Fitting a minibinder to a DUF3263 protein

The surface this binder covers is mostly helical, with exposed hydrophobic side chains bordered by charged ones and a loop carrying tryptophans and basic residues. It belongs to a DUF3263 domain-containing protein from Actinorhabdospora filicis.

Target sequence: MSLSPLELSVLRFEKAWWKRPGVKEQKIREVFGWTLTQYYQRLNALVERPEAMAAEPRVVRRLQRMRARRMYWQ

Starting minibinder, 89 residues: PDEDDNSPESRRRRRRLIRRLIRAAERALDEGGSPEAILEILVRFFAAFLSNGFTKAAARVVEIIRAIEDHGDPDPRPIRRALRKLARV

A model of the two together, with the target as the first chain:
């Protein structure tokens, strides 16, 4: 089963903005209306999904590495 | 290509991309397309808006995606109205 459109949008946003943490929080509020905490709660849930790995494997693998290193999500 | 680019070239590029989205979505609606078909188009253009730094357009697309997902309403008129509002972004 594929991801929902909103779930896929979150992965695509992470793909586009992961290298730009300084402005990422502002863009998250602008695009999704979420706090940084709410955004990463959704990403953490997606990282567990096989469908997310299928859709954006490089994004998911990067997030898994960051979580294993206990880095804050930006 | 990120945020804050308000050049005439960037605005023209954004308008063209918005028009392409609207044409694709309205064609799908005219052909009796399912909400899933419309959502697929919206997600594709969301990614295109992000890659061009068109954050306001991307935000409007997310609003439309959420509205379709929350209601599942087969009536195309609210979707068409939302697309017309997007043209003003």
């Amino acid at each position: 089963m594929s991801l929902s459109p909103l779930e896929l949008s979150v992965l695509r946003f992470e793909k586009a903005w992961w290298k730009r943490p300084g402005v990422k929080e502002q863009k998250i509020r602008e695009v999704f209306g979420w706090t940084l905490t709410q955004y990463y709660q959704r990403l953490n849930a997606l990282v567990e999904r096989p469908e997310a790995m299928a859709a954006e494997p490089r994004v998911v693998r990067r997030l898994q590495r960051m979580r294993a290193r206990r880095m804050y999500w930006q | 290509p990120d945020e804050d680019d308000n050049s005439p070239e960037s605005r023209r590029r954004r308008r063209r991309l918005i028009r392409r989205l609207i044409r694709a979505a309205e064609r799908a609606l005219d052909e009796g397309g399912s909400p899933e078909a419309i959502l697929e188009i919206l997600v594709r253009f969301f990614a295109a808006f992000l890659s061009n730094g068109f954050t306001k357009a991307a935000a409007r697309v997310v609003e439309i995606i959420r509205a379709i997902e929350d209601h599942g309403d087969p009536d195309p008129r609210p979707i068409r109205r939302a697309l017309r509002k997007l043209a003003r972004v």

The binder lays its second and third helices across target residues including Pro5, Phe13, Val31 and Phe32, while its N-terminal loop reaches the target's Arg20 and Lys27. Every structure and binding outcome described here is computed rather than measured. Each variant is made from the best design so far and compared with it.

1. Would F46E+E69L disrupt binding? Yes, predicted binding falls sharply. Binder Phe46 normally rests against target Ser9, Arg12 and Val31, while binder Glu69 touches target Pro5 and hydrogen-bonds to the Leu6 backbone. The variant cannot be placed reliably on the target. Burying a charge and losing that hydrogen bond are both plausible causes.

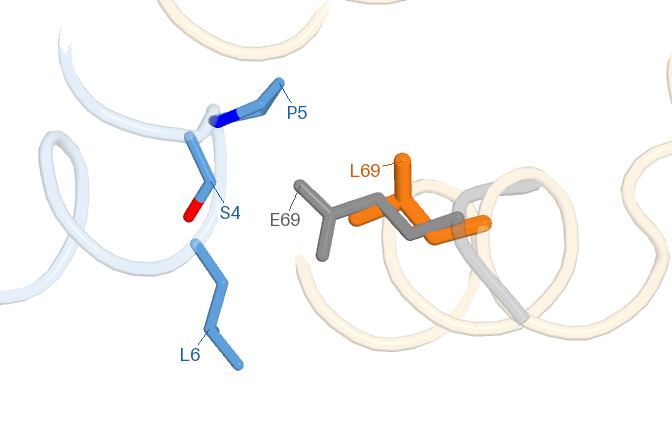
E69L overlaid on the earlier pose near target Ser4, Pro5 and Leu6, with the old side chain gray, the new one orange and target residues blue. Each close-up shows one of several predicted models, with close polar atoms joined by dashes; the text follows the consensus of the predictions, so the two can differ.

2. If D2S+E69K is introduced, is binding predicted to drop? Yes, steeply, and no dependable binding arrangement emerges. Serine cannot keep binder Asp2's salt bridge to target Arg20. Lysine, unlike the glutamate it replaces, cannot accept a hydrogen bond from the target's Leu6 backbone.

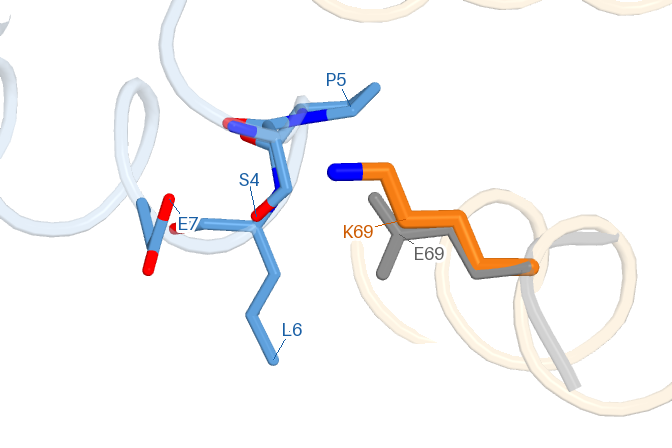
E69K overlaid on the earlier pose, beside target Pro5, Leu6 and Glu7.

3. Does the L39I+E69K variant bind less well than the best design so far? Yes, far less well in the prediction, with its position on the target uncertain. Binder Leu39 and Glu69 both lie against target Pro5 beforehand. Reversing a charge looks more disruptive than exchanging leucine for its isomer, though the effects are not separated.

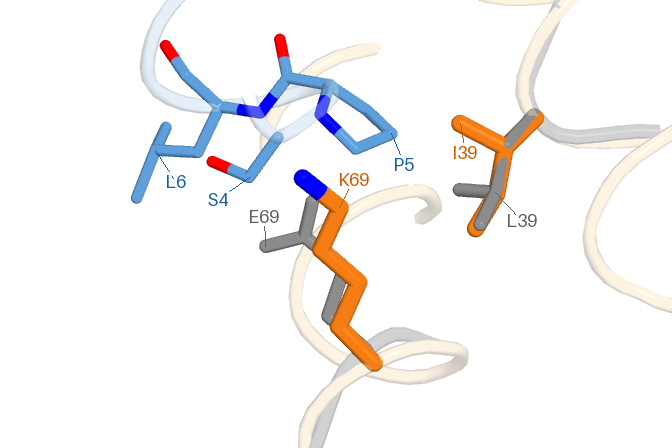
L39I and E69K overlaid on the earlier pose, around target Ser4, Pro5 and Leu6.

4. What does P78R do to binding? It greatly strengthens predicted binding. Neither proline nor arginine at this site in binder helix 4 keeps contact with the target. Elsewhere, binder Pro1 and Asp2 settle against target Trp18, Asp2 gains a hydrogen bond to the target's Lys19 backbone, and binder Leu50 leaves target Ala16. Removing a proline may steady the helix, but local contacts do not explain the gain. P78R is carried forward.

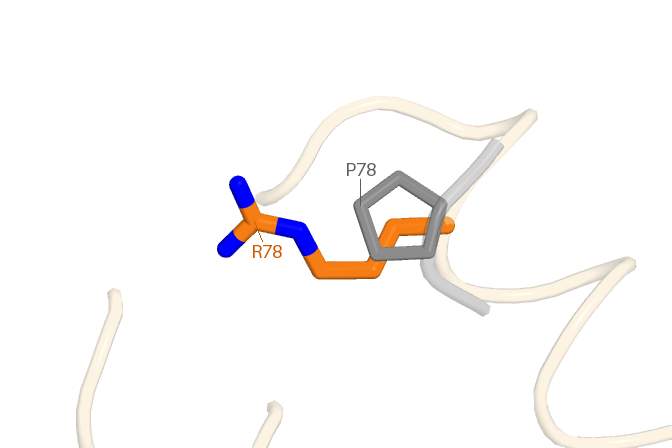
P78R, with no target residue near enough to be drawn.

5. What is the predicted consequence of L50F+E69L? Decline, and a large one. Binder Leu50, in helix 2, sits against target Phe13, where an added ring might be crowded, and leucine at binder position 69 cannot make glutamate's hydrogen bond. The new contacts are too uncertain to read.

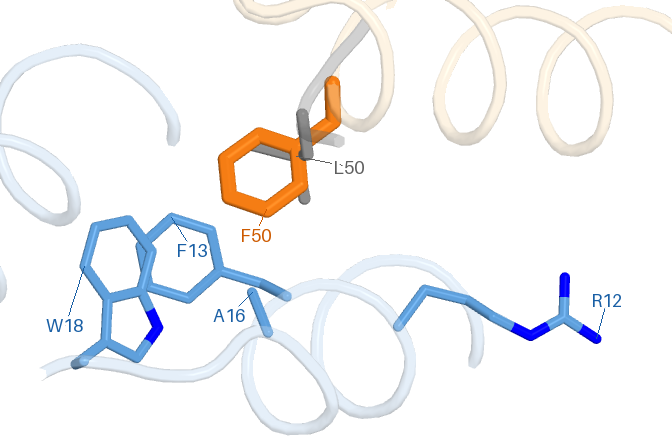
L50F among target Arg12, Phe13, Ala16 and Trp18.

6. Would L39H+L50A disrupt binding? Yes, modelled binding weakens. Binder His39 keeps leucine's contact with target Pro5, but the small Ala50 loses target Phe13 and only grazes Ala16 and Trp17. Binder Phe46 and Thr55 pick up contacts, while the N-terminal loop releases target Trp18 and the Lys19 backbone. The interface may be shifting to fill a gap.

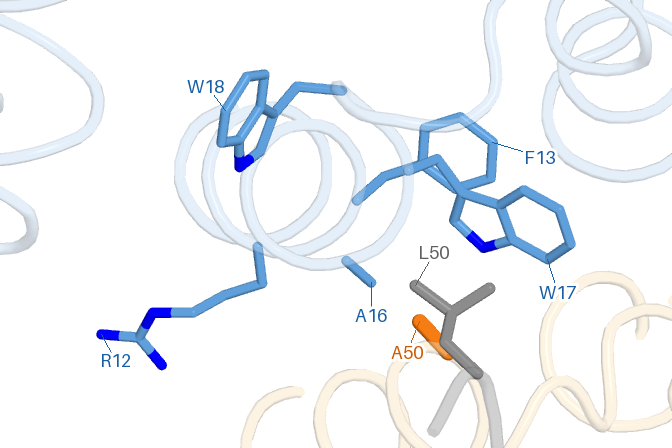
L50A near target Phe13, Ala16 and Trp17.

7. With A59P+E69L in place, is binding predicted to drop? Yes, heavily, leaving no trustworthy model of the complex. Binder Ala59 meets target Val31 from within helix 3, which a proline could distort. The variant also gives up the glutamate that bonds to the target's Leu6 backbone.

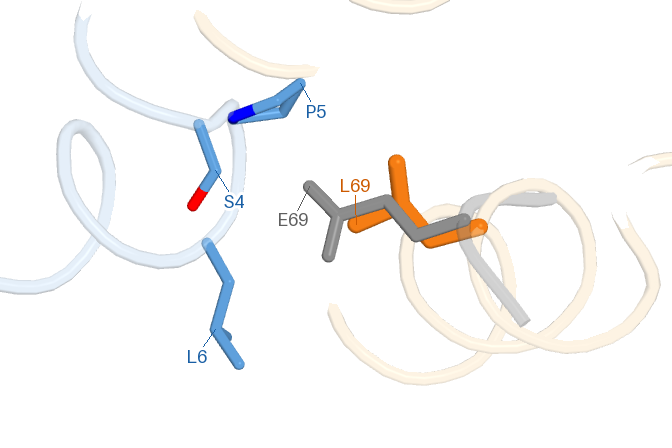
E69L superimposed on the earlier pose, next to target Ser4, Pro5 and Leu6.

8. Does the D2E+R44E variant bind less well than the best design so far? No, it is predicted to bind better. Binder Glu2 retains aspartate's contacts with target Trp18, Lys19 and Val23 and its backbone hydrogen bonds, and adds a salt bridge to target Arg20. In binder helix 2, Arg44 has no regular partner, whereas Glu44 pairs with target Arg12. Either acid could help on this basic surface, and both are kept.

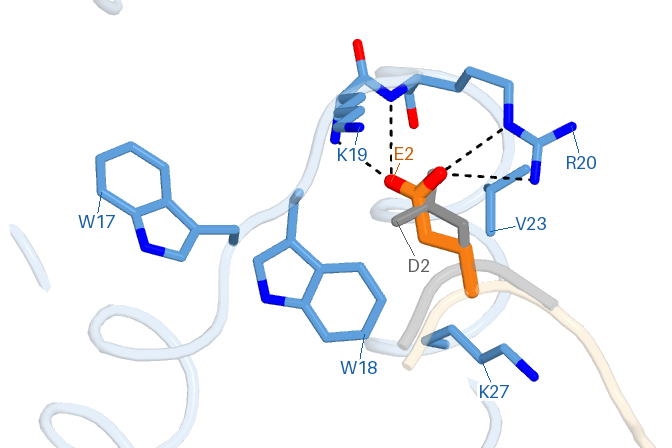
D2E alongside target Trp18, Lys19, Arg20 and Val23.

9. What does P1F+E69V do to binding? It weakens predicted binding severely. Binder Pro1 brushes the target around Trp17 and Trp18, but Phe1 finds no lasting contact, and neighboring Glu2 loses target Trp18 and its backbone hydrogen bonds. Binder Val69 scarcely reaches target Pro5 and makes no bond to Leu6, so both ends of the interface loosen.

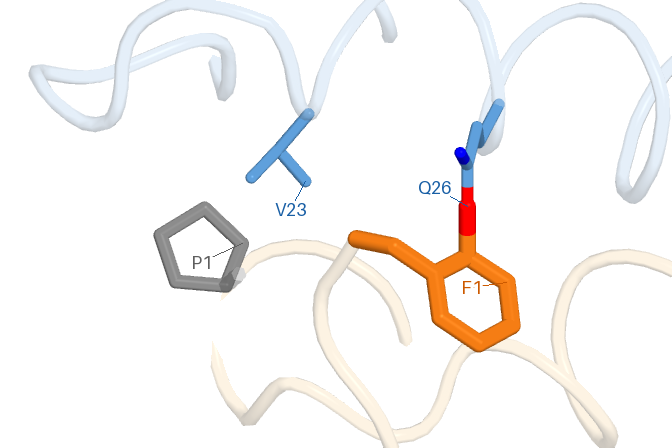
P1F near target Val23 and Gln26, with the old binder overlaid on the new pose.

10. Which word describes the predicted effect of E69L alone? Decline. Binder Leu69 still touches target Pro5, but the hydrogen bond to Leu6 disappears, as do more distant links from binder Glu2 to the target's Arg20 backbone and binder Asp4 to target Lys27. Leu6 lies at the start of a target helix, where exposed backbone NH groups probably favor an acidic partner over a hydrophobic one.

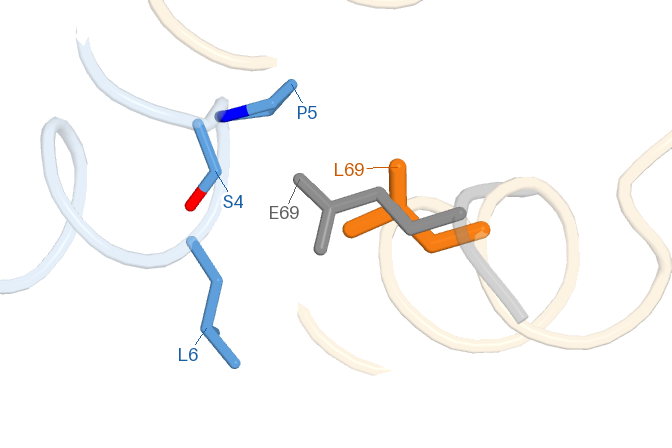
E69L facing target Ser4, Pro5 and Leu6.

11. Would I65R disrupt binding? Yes, the predicted loss is large, and the binder has no reliable placement. Its Ile65, a helical turn from Glu69, lies against the ring of target Pro5. A long, charged arginine probably fits poorly in that nonpolar contact.

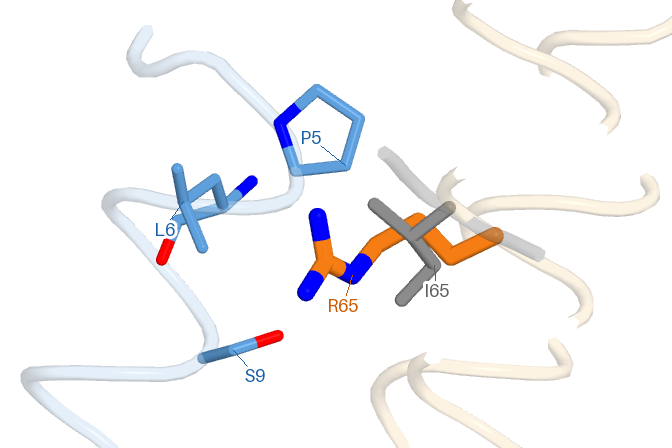
I65R beside target Pro5, Leu6 and Ser9.

12. If A47G+R66F is introduced, is binding predicted to drop? Yes, by a wide margin. Glycine loses binder Ala47's contact with target Arg12 and may loosen helix 2. Binder Phe66 leans on target Leu6 but lacks arginine's hydrogen bond to the target's Phe32 backbone. Salt bridges to target Arg12 and Lys27 also vanish, leaving several possible causes.

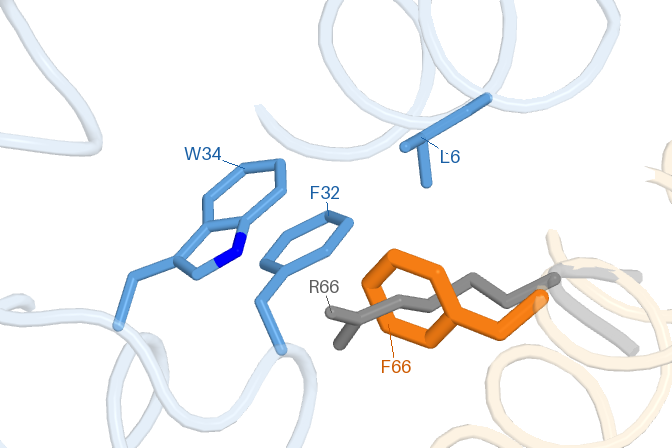
R66F with target Leu6, Phe32 and Trp34.

13. Does the D4N+R66E variant bind less well than the best design so far? Yes, it is expected to bind much less well. Neutral asparagine loses binder Asp4's salt bridge to target Lys27, and binder Glu66 trades the bond to target Phe32 for contact with Leu6. Binder Glu2 also slips from target Trp18 and the nearby backbone. Either substitution could be responsible.

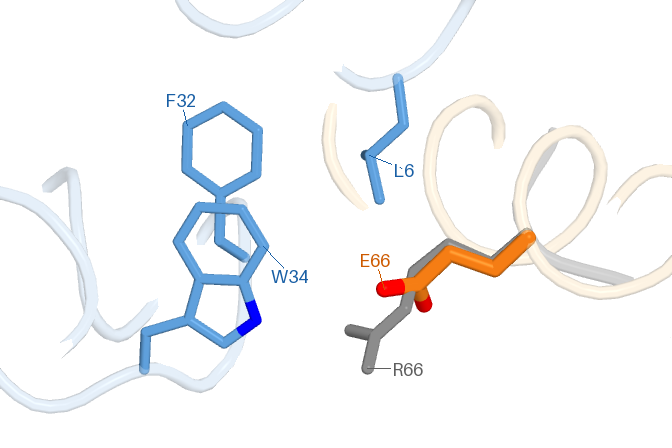
R66E near target Leu6, Phe32 and Trp34.

14. What does L21A+L50I do to binding? It strengthens modelled binding. Binder Ile50 keeps leucine's contact with target Phe13 and adds Val31, while binder Phe46 now reaches target Phe32. Position 21, in binder helix 1, has no steady target contact before or after. A closer hydrophobic fit is a likely reason, although L21A could contribute indirectly. Both substitutions are carried forward.

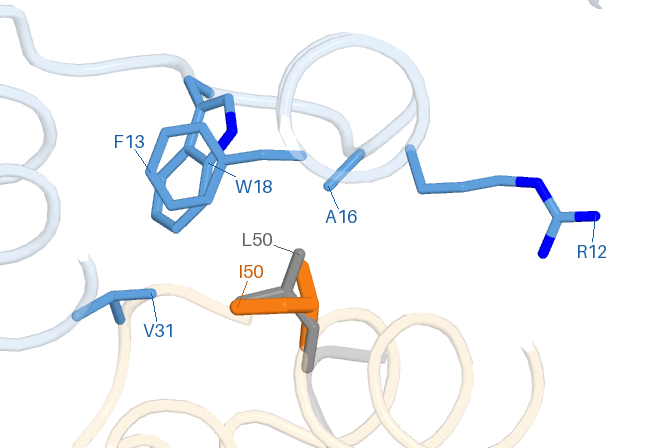
L50I amid target Phe13, Ala16, Trp18 and Val31.

15. How does E44V+F46N change predicted binding? Decline, a steep one, with no credible bound arrangement. Valine cannot form binder Glu44's salt bridge to target Arg12. Small, polar asparagine is probably also a poor replacement for binder Phe46, whose ring spans target Ser9, Arg12, Phe13, Val31 and Phe32.

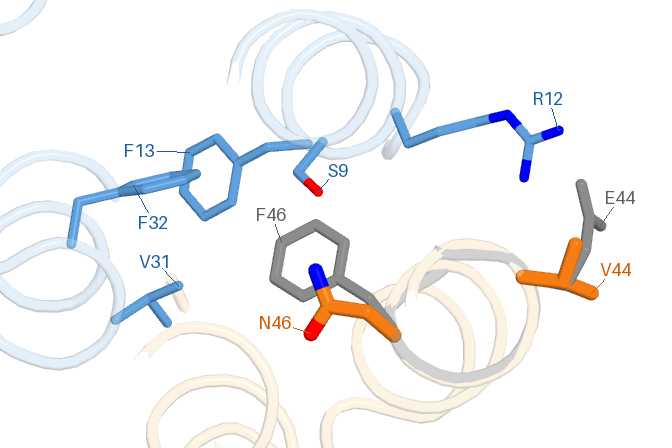
E44V and F46N overlaid on the earlier pose, with target Ser9, Arg12, Phe13, Val31 and Phe32.

16. Would E3Q+T55E disrupt binding? Yes, computed binding weakens. Glutamine loses binder Glu3's salt bridge to target Arg20. Binder Glu55 replaces threonine's hydrogen bond to target Lys27 with a salt bridge and touches target Val31 instead of Glu30. Meanwhile binder Glu2 pulls away from target Trp18 and Lys19, so the new charge pair apparently fails to offset the losses.

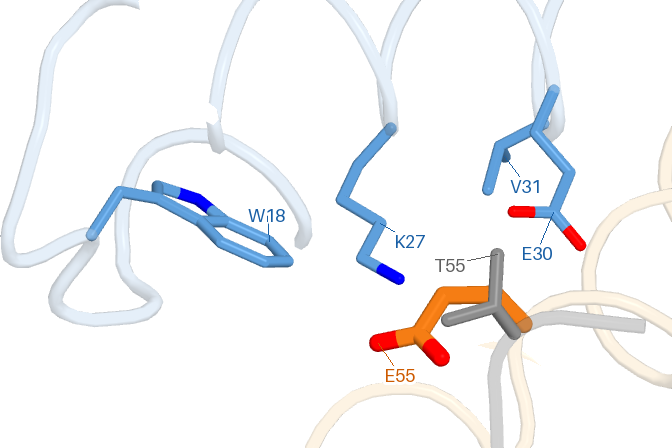
T55E near target Trp18, Lys27, Glu30 and Val31.

17. With E2D+D70E in place, is binding predicted to drop? No, it is predicted to stay about level. Binder Asp2 preserves glutamate's contacts, including the salt bridge to target Arg20, and neither acid at position 70 in binder helix 3 steadily engages the target. Either acid appears to serve at position 2, and the best design so far is unchanged.

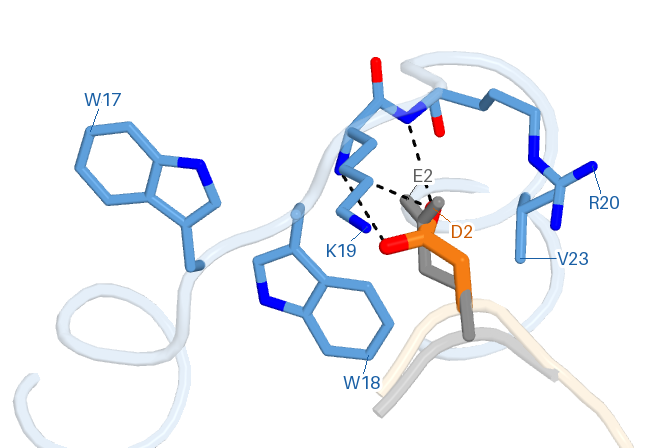
E2D beside target Trp18, Lys19, Arg20 and Val23.

18. Does the V62F+R66T variant bind less well than the best design so far? No, about as well in the prediction. Binder Val62 touches only target Phe32, whereas phenylalanine also reaches Leu6, Ser9 and Trp34. Binder Thr66 loses arginine's bond to target Phe32 and most of its contact with Leu6. The gain and loss may cancel, and neither substitution is kept.

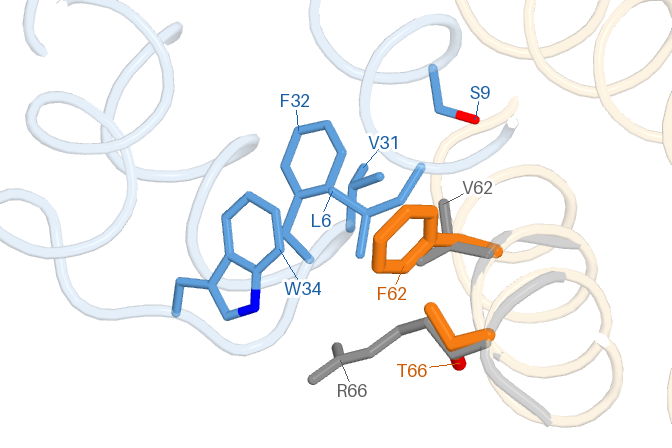
V62F and R66T against target Leu6, Ser9, Phe32 and Trp34.

19. What does I50V do to binding? Nothing notable, as predicted binding holds steady. Binder Val50 stays against target Phe13 but no longer reaches Val31, which suggests that this extra contact is dispensable and may not explain the gain from L21A+L50I. Isoleucine stays.

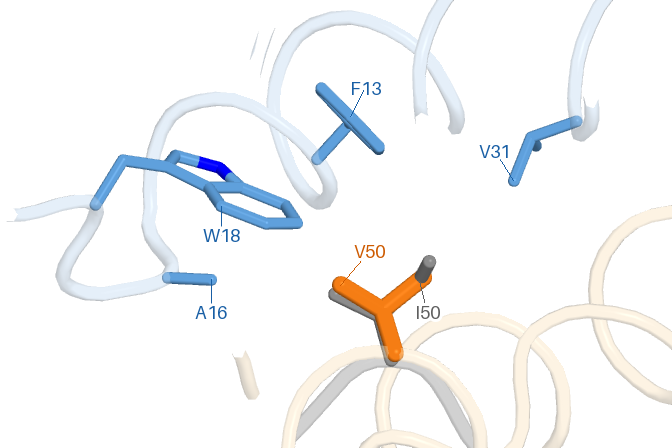
I50V with target Phe13, Ala16, Trp18 and Val31.

The best design overall is variant 14, which carries D2E+L21A+R44E+L50I+P78R and is predicted to bind far better than the starting design.

Final sequence: PEEDDNSPESRRRRRRLIRRAIRAAERALDEGGSPEAILEILVEFFAAFISNGFTKAAARVVEIIRAIEDHGDPDPRRIRRALRKLARV

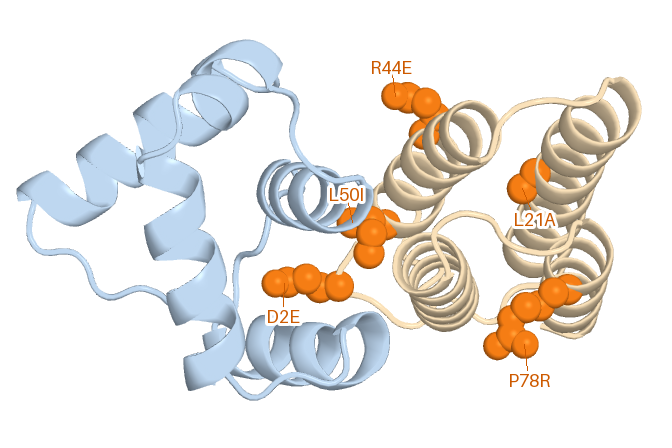
The whole final complex, with the target pale blue, the binder pale orange and side chains that differ from the start as orange spheres.

The predictions favor a binder with a hydrophobic center and acidic edges. At the center, binder Phe46 and a branched aliphatic residue at position 50, either isoleucine or valine, cover the target's patch of Phe13, Val31 and Phe32, with binder Ala59 and Val62 alongside. Target Pro5 is enclosed by binder Leu39, Val43 and Ile65, and arginine at position 65 is enough for a large predicted loss.

At one edge, the predictions favor binder Glu69 bonding to the target's Leu6 backbone, since every variant that replaces it fares worse. At the other, they favor acids at binder positions 2 to 4, facing target Arg20 and Lys27, while binder Glu44 pairs with target Arg12. Away from the interface, arginine in place of proline at binder position 78 gives the largest predicted gain, possibly by supporting the fold.

The changes to avoid are removing those acids, putting polar or charged residues into the hydrophobic center, and introducing proline or glycine into the contact helices, although much of that evidence comes from paired substitutions. Binder Arg66 is also worth keeping by default, as its replacement leaves predicted binding intact only in the variant that also has phenylalanine at position 62.